Researcher: How does a binder hold a surface where charged helices sit beside a nonpolar patch of valines and prolines? That is the problem at this site on an HxlR family transcriptional regulator from Actinomycetes.

The target sequence is: MTVGVPDSDRPRLGERDVFDKECPAHAILGKVTSRWGVLILAALLDGSMRYHVLRDRIGSISEKMLSQNLRTFTDYGLVERTVEPTVPPQVSYALTPIGHEAAEKLHGLLEWVSTRAEEIETFRLTNSPA

The starting design, an 82-residue minibinder, is: SKKELKKLKKNAKGYLEFFKNQVILDEDDIKEIKKLLKQKKVKGIAKILEKVIEEQDESYKEELKKYAKDLEEKLEIIFKNE

The predicted pose of the binder on its target:
Amino acid sequence: MTVGVPDSDRPRLGERDVFDKECPAHAILGKVTSRWGVLILAALLDGSMRYHVLRDRIGSISEKMLSQNLRTFTDYGLVERTVEPTVPPQVSYALTPIGHEAAEKLHGLLEWVSTRAEEIETFRLTNSPA
Amino acid sequence: SKKELKKLKKNAKGYLEFFKNQVILDEDDIKEIKKLLKQKKVKGIAKILEKVIEEQDESYKEELKKYAKDLEEKLEIIFKNE
Repeated sequence: MTVGVPDSDRPRLGERDVFDKECPAHAILGKVTSRWGVLILAALLDGSMRYHVLRDRIGSISEKMLSQNLRTFTDYGLVERTVEPTVPPQVSYALTPIGHEAAEKLHGLLEWVSTRAEEIETFRLTNSPA
Repeated sequence: SKKELKKLKKNAKGYLEFFKNQVILDEDDIKEIKKLLKQKKVKGIAKILEKVIEEQDESYKEELKKYAKDLEEKLEIIFKNE
């Protein structure tokens, strides 16, 4: 039995330490894995979206939370903001190439959640302390 | 003129939604703008927008000022005709 022996086939995380709160990678991780950040980035895999289309796609997000996350992702270079100068102006958002890479990984996480959600919820409800 | 006023009101509403989500108005600013709309105090609304626009990146300030001025003009026309 090899309990406690690390899996030597999986590379260890180490060069940019996501476990160190003083490392830039830690801050980036926090933003892209936030409650709404995951859903925003994954939704944009479907292509460029106008602000209200994106809001409606995600559903229950407030405009404040959507706008704050989009500002952060634009500032981080993960999302590109485009303004069409109509009356009123129309704003669209799209993933950058690096943002697309992150969104693909996050989409994989969401797929895993979707696939395993019923099993996990059943366990929780039958094994949770009262 | 009735149809023109209706279009102006729709465009003004669209500008307010644009500023709400693009300059990230806080709750106090939104509440004050709603109050000023009821009071038909256009210059008060313009002052709030000027304040929050000055907090934006320089690359957007001139365009945002243009949109804010267009909204101000539309609101002036709307309230003059009510």

Modeller: The structures here are generated by a model, and every effect on binding is predicted from them rather than measured. The binder's first helix lays N11, Y15 and F18 against the target's nonpolar stretch from V87 to V91. Farther along, binder K20 forms a salt bridge with target E63, and binder Q22 hydrogen-bonds to target R71, R81 and Y93.

Researcher: With that as the working design, what does F18Y/Y67L do?

Modeller: The candidate is far less likely to bind, by the model, and has no reliable placement. Binder F18 normally rests on target P89 and V91, while binder Y67, on helix 4, also meets P89. A hydroxyl may be unwelcome in that nonpolar patch, but the swaps cannot be judged separately.

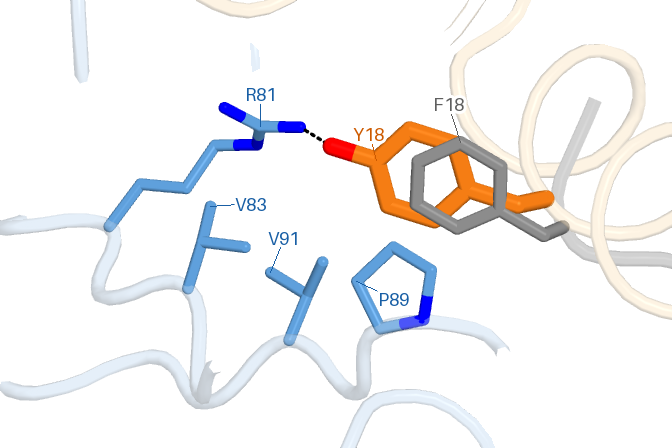
F18Y, with the old side chain gray, the new one orange, and target R81, V83, P89 and V91 blue. Only one of the repeated predictions is pictured each time, with dashes for its possible hydrogen bonds; the text follows the consensus of the predictions, so the two can differ.

Researcher: What about N21H/D26E/D29E?

Modeller: The modelled interface improves, and this becomes the working design. Binder H21 keeps the asparagine's contact with target Y51 and backbone hydrogen bond to S67, and adds packing and a hydrogen bond with target E63. In the following loop, binder E26 forms a salt bridge with target K64, plausibly because glutamate reaches farther than aspartate. Position 29, on helix 2, makes no lasting contact either way. The gain belongs to the swaps as a group.

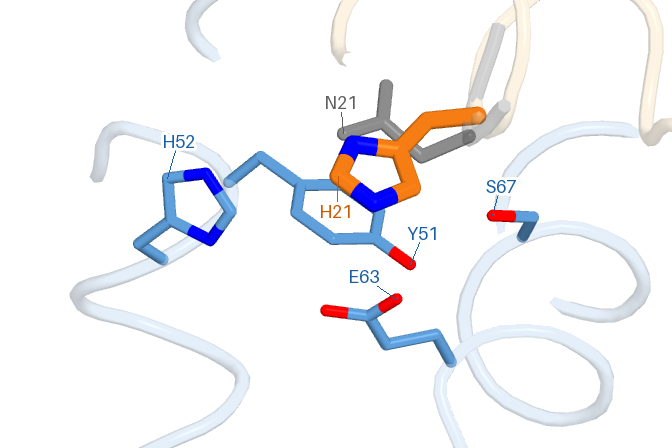
N21H beside target Y51, H52, E63 and S67.

Researcher: How does N11Y/E17H/I24Q fare?

Modeller: The modelled interface deteriorates sharply, leaving no trustworthy pose. In the working design, binder N11 touches target V87, binder E17 sits near the like-charged target E63, and binder loop residue I24 lies against target S67 and Q68. Any relief of repulsion seems outweighed, perhaps by added bulk at 11 or lost nonpolar packing at 24.

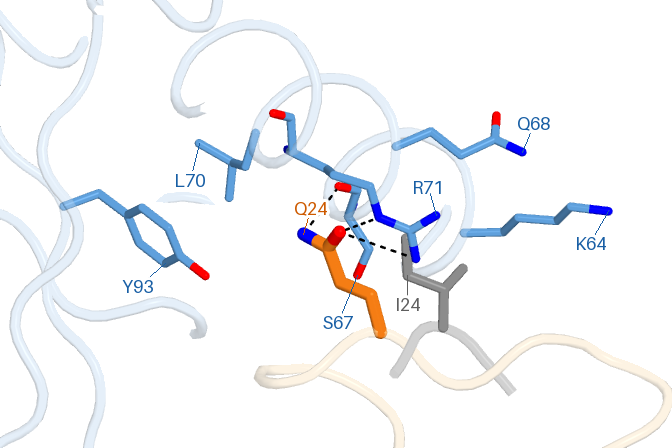
I24Q among target residues including S67, Q68 and R71.

Researcher: And Q22D/Y60E/E63M?

Modeller: Binding becomes much less likely, by the model, which cannot place this candidate with confidence. All these binder positions meet target R81 in the working design: Q22 by a hydrogen bond and, from helix 4, Y60 by packing and E63 by a salt bridge. Y60 also lies against target R71. Disturbing this cluster is the likely cost.

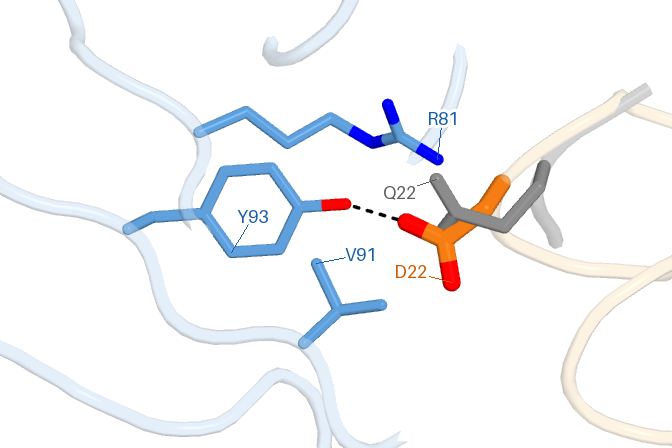
Q22D with target R81, V91 and Y93.

Researcher: What happens with Q22D/Y67F?

Modeller: The modelled interface deteriorates greatly, with no dependable pose. Binder Y67 had rested on target V83 and P89, and phenylalanine retains the ring for that. Suspicion falls more on shortening Q22, whose amide bonds to target R81 and Y93, though this pair cannot settle it.

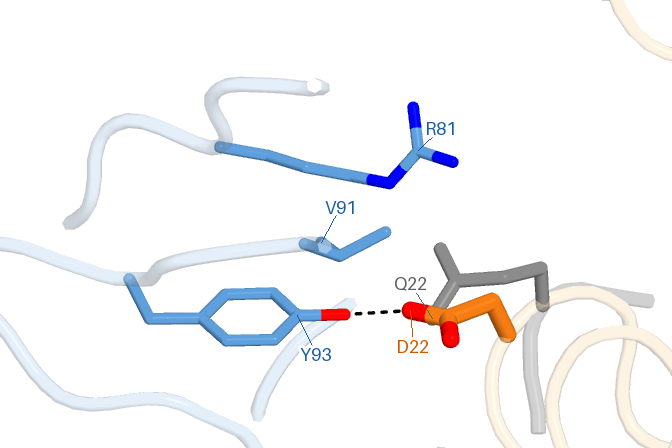
The Q22D swap near target R81, V91 and Y93.

Researcher: What comes of Y15N/Y60E/E63Q?

Modeller: By the model, it is far less likely to bind, and its position is uncertain. The binder gives up the Y15 ring that covers target V87, P88 and P89, the Y60 ring against target R71 and R81, and the charge that pairs its own E63 with R81. Any of these losses could contribute.

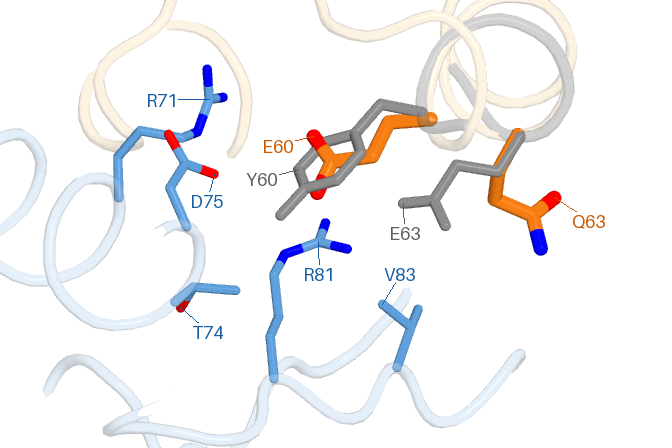
Y60E/E63Q laid onto the earlier design's pose, with target R71, T74, D75, R81 and V83.

Researcher: How about E17K/F18K/D70E?

Modeller: The modelled interface deteriorates severely, and no convincing pose emerges. Lysine at binder position 17 could in principle complement target E63, but at 18 it puts a charge where a ring lay on target P89 and V91, which seems the likelier problem. Binder D70, on helix 4, only grazed target V87.

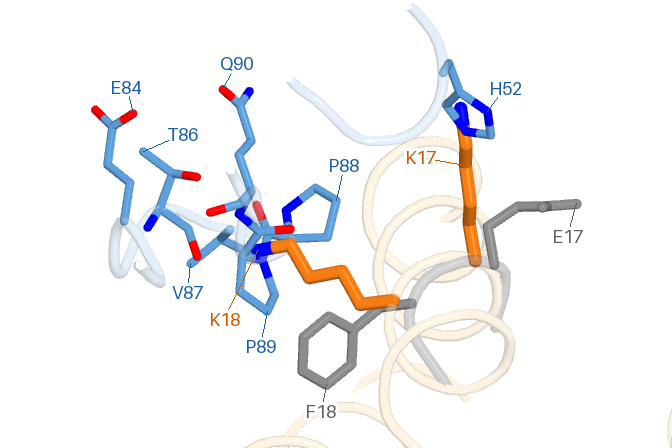
F18K/E17K laid onto the earlier design's pose, with target residues including H52, V87, P88 and P89.

Researcher: What does Q22D do alone?

Modeller: It makes binding far less likely, by the model, and is enough to leave the pose unresolved. Binder Q22 rests on target V91 and hydrogen-bonds to R81 and Y93, while its backbone bonds to R71. Aspartate might seem a natural partner for arginine, but it is shorter and lacks the amide's hydrogen-bond donor, so it probably cannot fill the same role. This swap could account for both earlier results that include it.

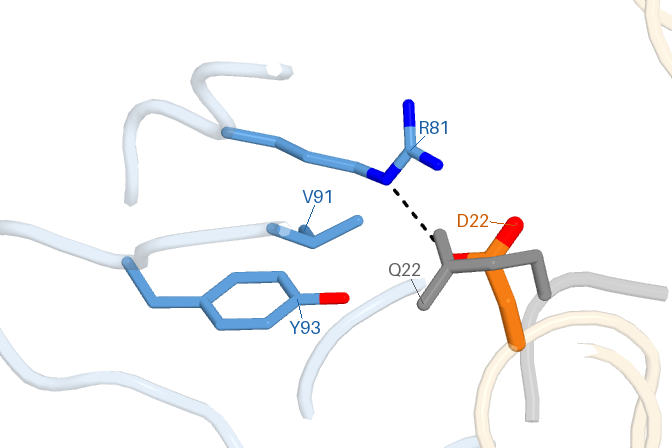
Q22D alone, with target R81, V91 and Y93.

Researcher: And the binder's E63Q alone?

Modeller: The modelled interface deteriorates. The salt bridge to target R81 disappears, and glutamine merely brushes target V83. Binder Y60 also loses its contact with target R71, and binder Y67 with V83. Binder I24 gains packing on R71, and binder D57 no longer sits near the like-charged target D75, but these apparently do not compensate.

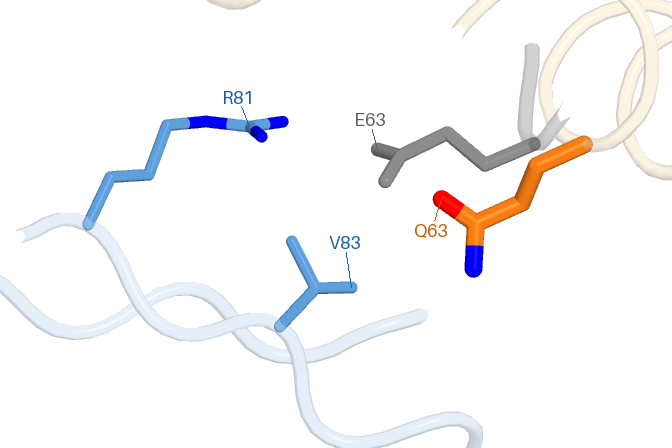
Binder E63Q beside target R81 and V83.

Researcher: Where does N11Q/Y15F/Y67A land?

Modeller: It is about as likely to bind, by the model, so the working design stays. Binder Q11 still meets target V87, and F15 covers target V87, P88 and P89 as tyrosine did, suggesting the hydroxyl is dispensable. Binder A67 loses target V83 and hardly reaches P89, so a large side chain there appears optional in this combination.

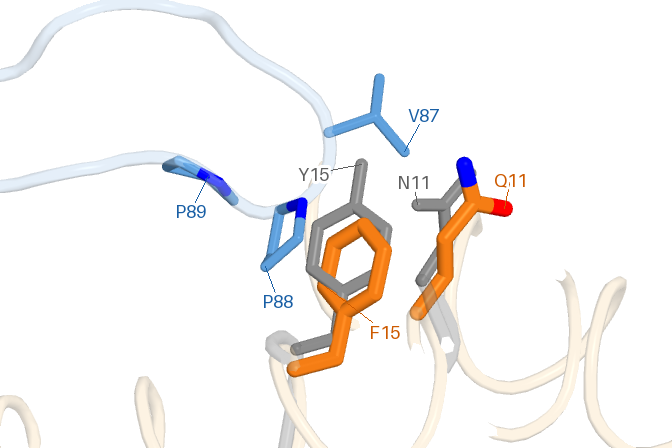
Y15F/N11Q with target V87, P88 and P89.

Researcher: What about K7Q?

Modeller: The modelled interface is essentially unchanged, and the swap is not kept. Neither lysine nor glutamine at this helix 1 position makes sustained contact with the target.

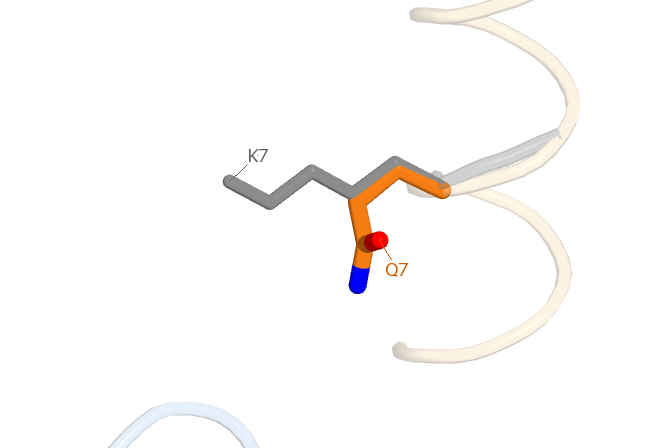
K7Q, with no target residue close enough to draw.

Researcher: How does H21N/Q22E turn out?

Modeller: The candidate is much less likely to bind, by the model. Binder N21 hydrogen-bonds to target Y51 and keeps its backbone bond to S67, but loses histidine's contacts with target E63. Binder E22 keeps the bonds to target R71 and Y93 and forms a salt bridge with R81, yet no longer rests on V91. Binder Y60 and Y67 lose target R71 and V83, respectively. A new salt bridge is thus no guarantee, perhaps because stripping water from a charge is costly, though the reversal at 21 may share the blame.

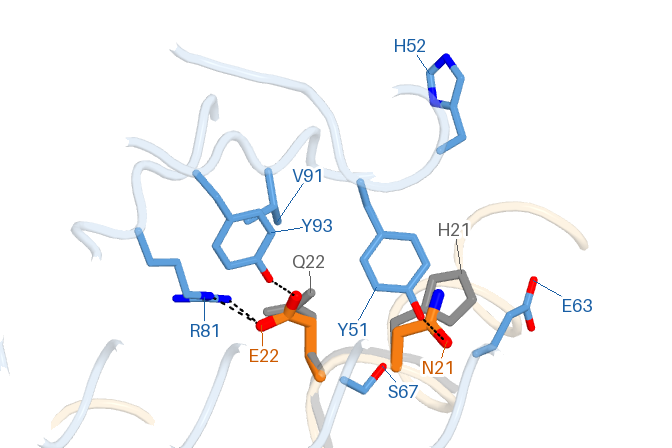
Q22E/H21N with target residues including Y51, E63, R81, V91 and Y93.

Researcher: What follows from N11M/F18M?

Modeller: A large deterioration of the modelled interface. Binder M11 only skims target V87 and P88, and M18 keeps target P89 but loses V91. Binder H21 also lets go of target E63, and binder Y67 of target V83. Flexible methionine may seat the helix less well than a flat ring, although the swap at 11 clouds that reading.

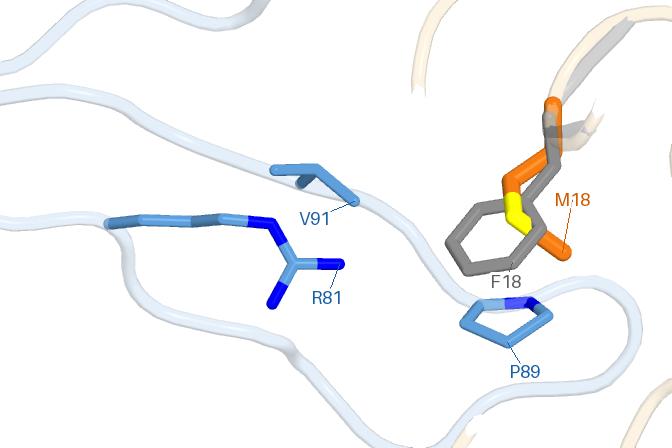
F18M beside target R81, P89 and V91.

Researcher: And F18M/I24E?

Modeller: The model makes this candidate far less likely to bind and finds no secure placement. Besides losing the ring against target P89 and V91, the binder trades the isoleucine lying on target S67 and Q68 for a carboxylate. Both swaps plausibly weaken packing.

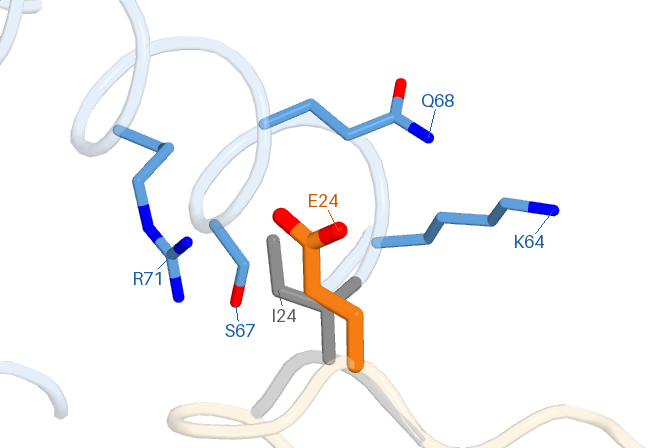
I24E with target K64, S67, Q68 and R71.

Researcher: What does D57P/Y67F do?

Modeller: It is more likely to bind, by the model, and becomes the working design. Proline removes a binder loop charge that sat near target D75, and lightly touches target R71. Binder F67 rests on target V83 and P89 just as tyrosine did. Less repulsion, a stiffer loop or a more nonpolar ring could each help, but neither swap is isolated.

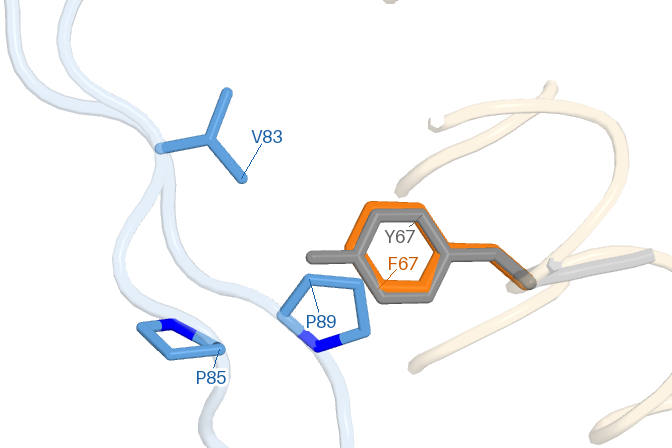
Y67F beside target V83, P85 and P89.

Researcher: How does the binder's E63Q behave in this background?

Modeller: The modelled interface deteriorates here too. Glutamine now settles against target V83, but the salt bridge to target R81 is gone. The same result in both backgrounds suggests that the negative charge matters.

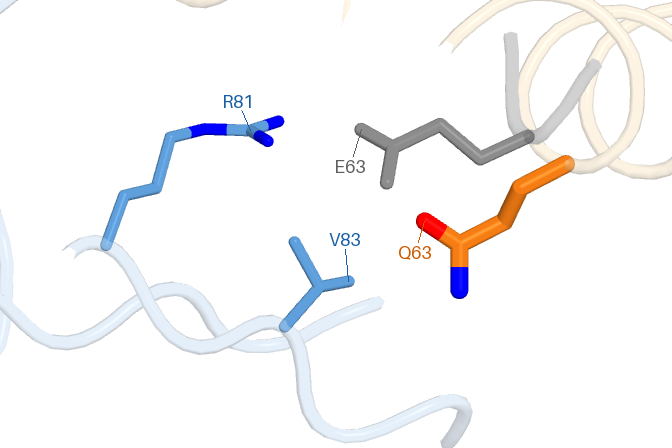
Binder E63Q with target R81 and V83.

Researcher: What about V52K?

Modeller: The modelled interface improves, and the swap joins the working design. Neither valine nor lysine at this helix 3 position holds a contact with the target, so the contacts do not explain the gain.

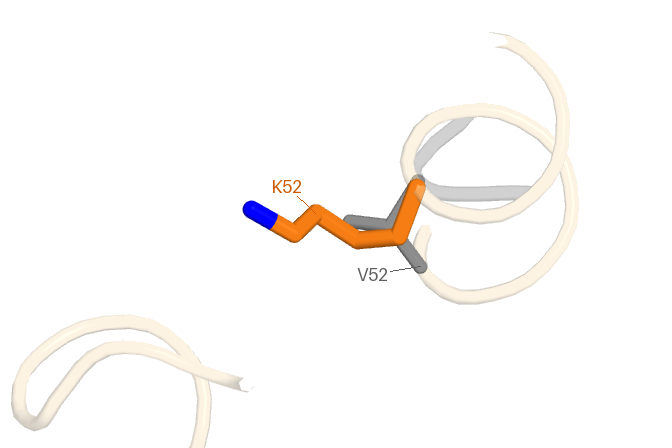
V52K, with no target residue near enough to show.

Researcher: And N11Y/H21K/E26Q?

Modeller: Binding is much less likely, by the model. Binder Y11 still meets target V87. Binder K21 keeps its contacts with target Y51 and S67 and lies against target E63, but loses the hydrogen bond to it. Binder Q26 offers target K64 a hydrogen bond in place of a salt bridge. Target R71 loses both Q22's backbone bond and Y60's packing, although binder P57 gains contact with target D75. Several weakened polar links may add up.

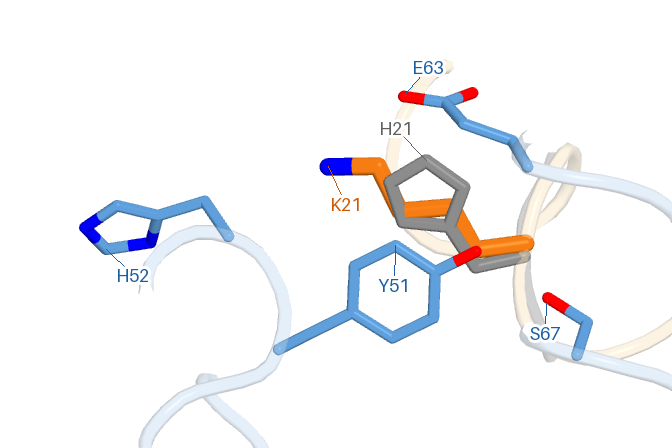
H21K beside target Y51, H52, E63 and S67.

Researcher: Which design comes out best overall?

Modeller: The one carrying N21H/D26E/D29E/V52K/D57P/Y67F. By the model, it is far more likely to bind than the starting design, and its interface is confidently predicted.

Its sequence is: SKKELKKLKKNAKGYLEFFKHQVILEEDEIKEIKKLLKQKKVKGIAKILEKKIEEQPESYKEELKKFAKDLEEKLEIIFKNE

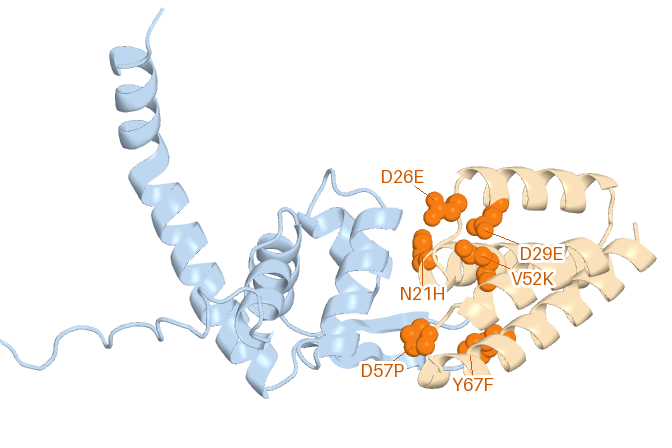
The whole final complex, with the target pale blue, the binder pale orange and side chains that differ from the start as orange spheres.

Researcher: What does this target want from a binder?

Modeller: Against the target's valine and proline patch, the predictions favor aromatic rings: phenylalanine at binder position 18, and tyrosine or phenylalanine at 15. Position 67 accepts either ring and, in one combination, alanine. Around target R81, they favor a neutral glutamine at binder 22 and a negative glutamate at binder 63, the contacts best supported by single swaps, with binder Y60 alongside.

Along the target's helices, the favored design has a binder histidine at 21 bonding to target E63, isoleucine at 24 for packing, and glutamate at 26 reaching target K64. It also has an uncharged proline at 57, where aspartate faced target D75. These preferences come from grouped swaps and are less certain, while lysine at binder 52 helps for no evident reason.

The predictions argue against an acid at binder 22 or neutralizing binder 63 and, more tentatively, against replacing F18 or putting polar side chains at 24. A nearby opposite charge on the target appears to be too little reason to give up a side chain that already fits.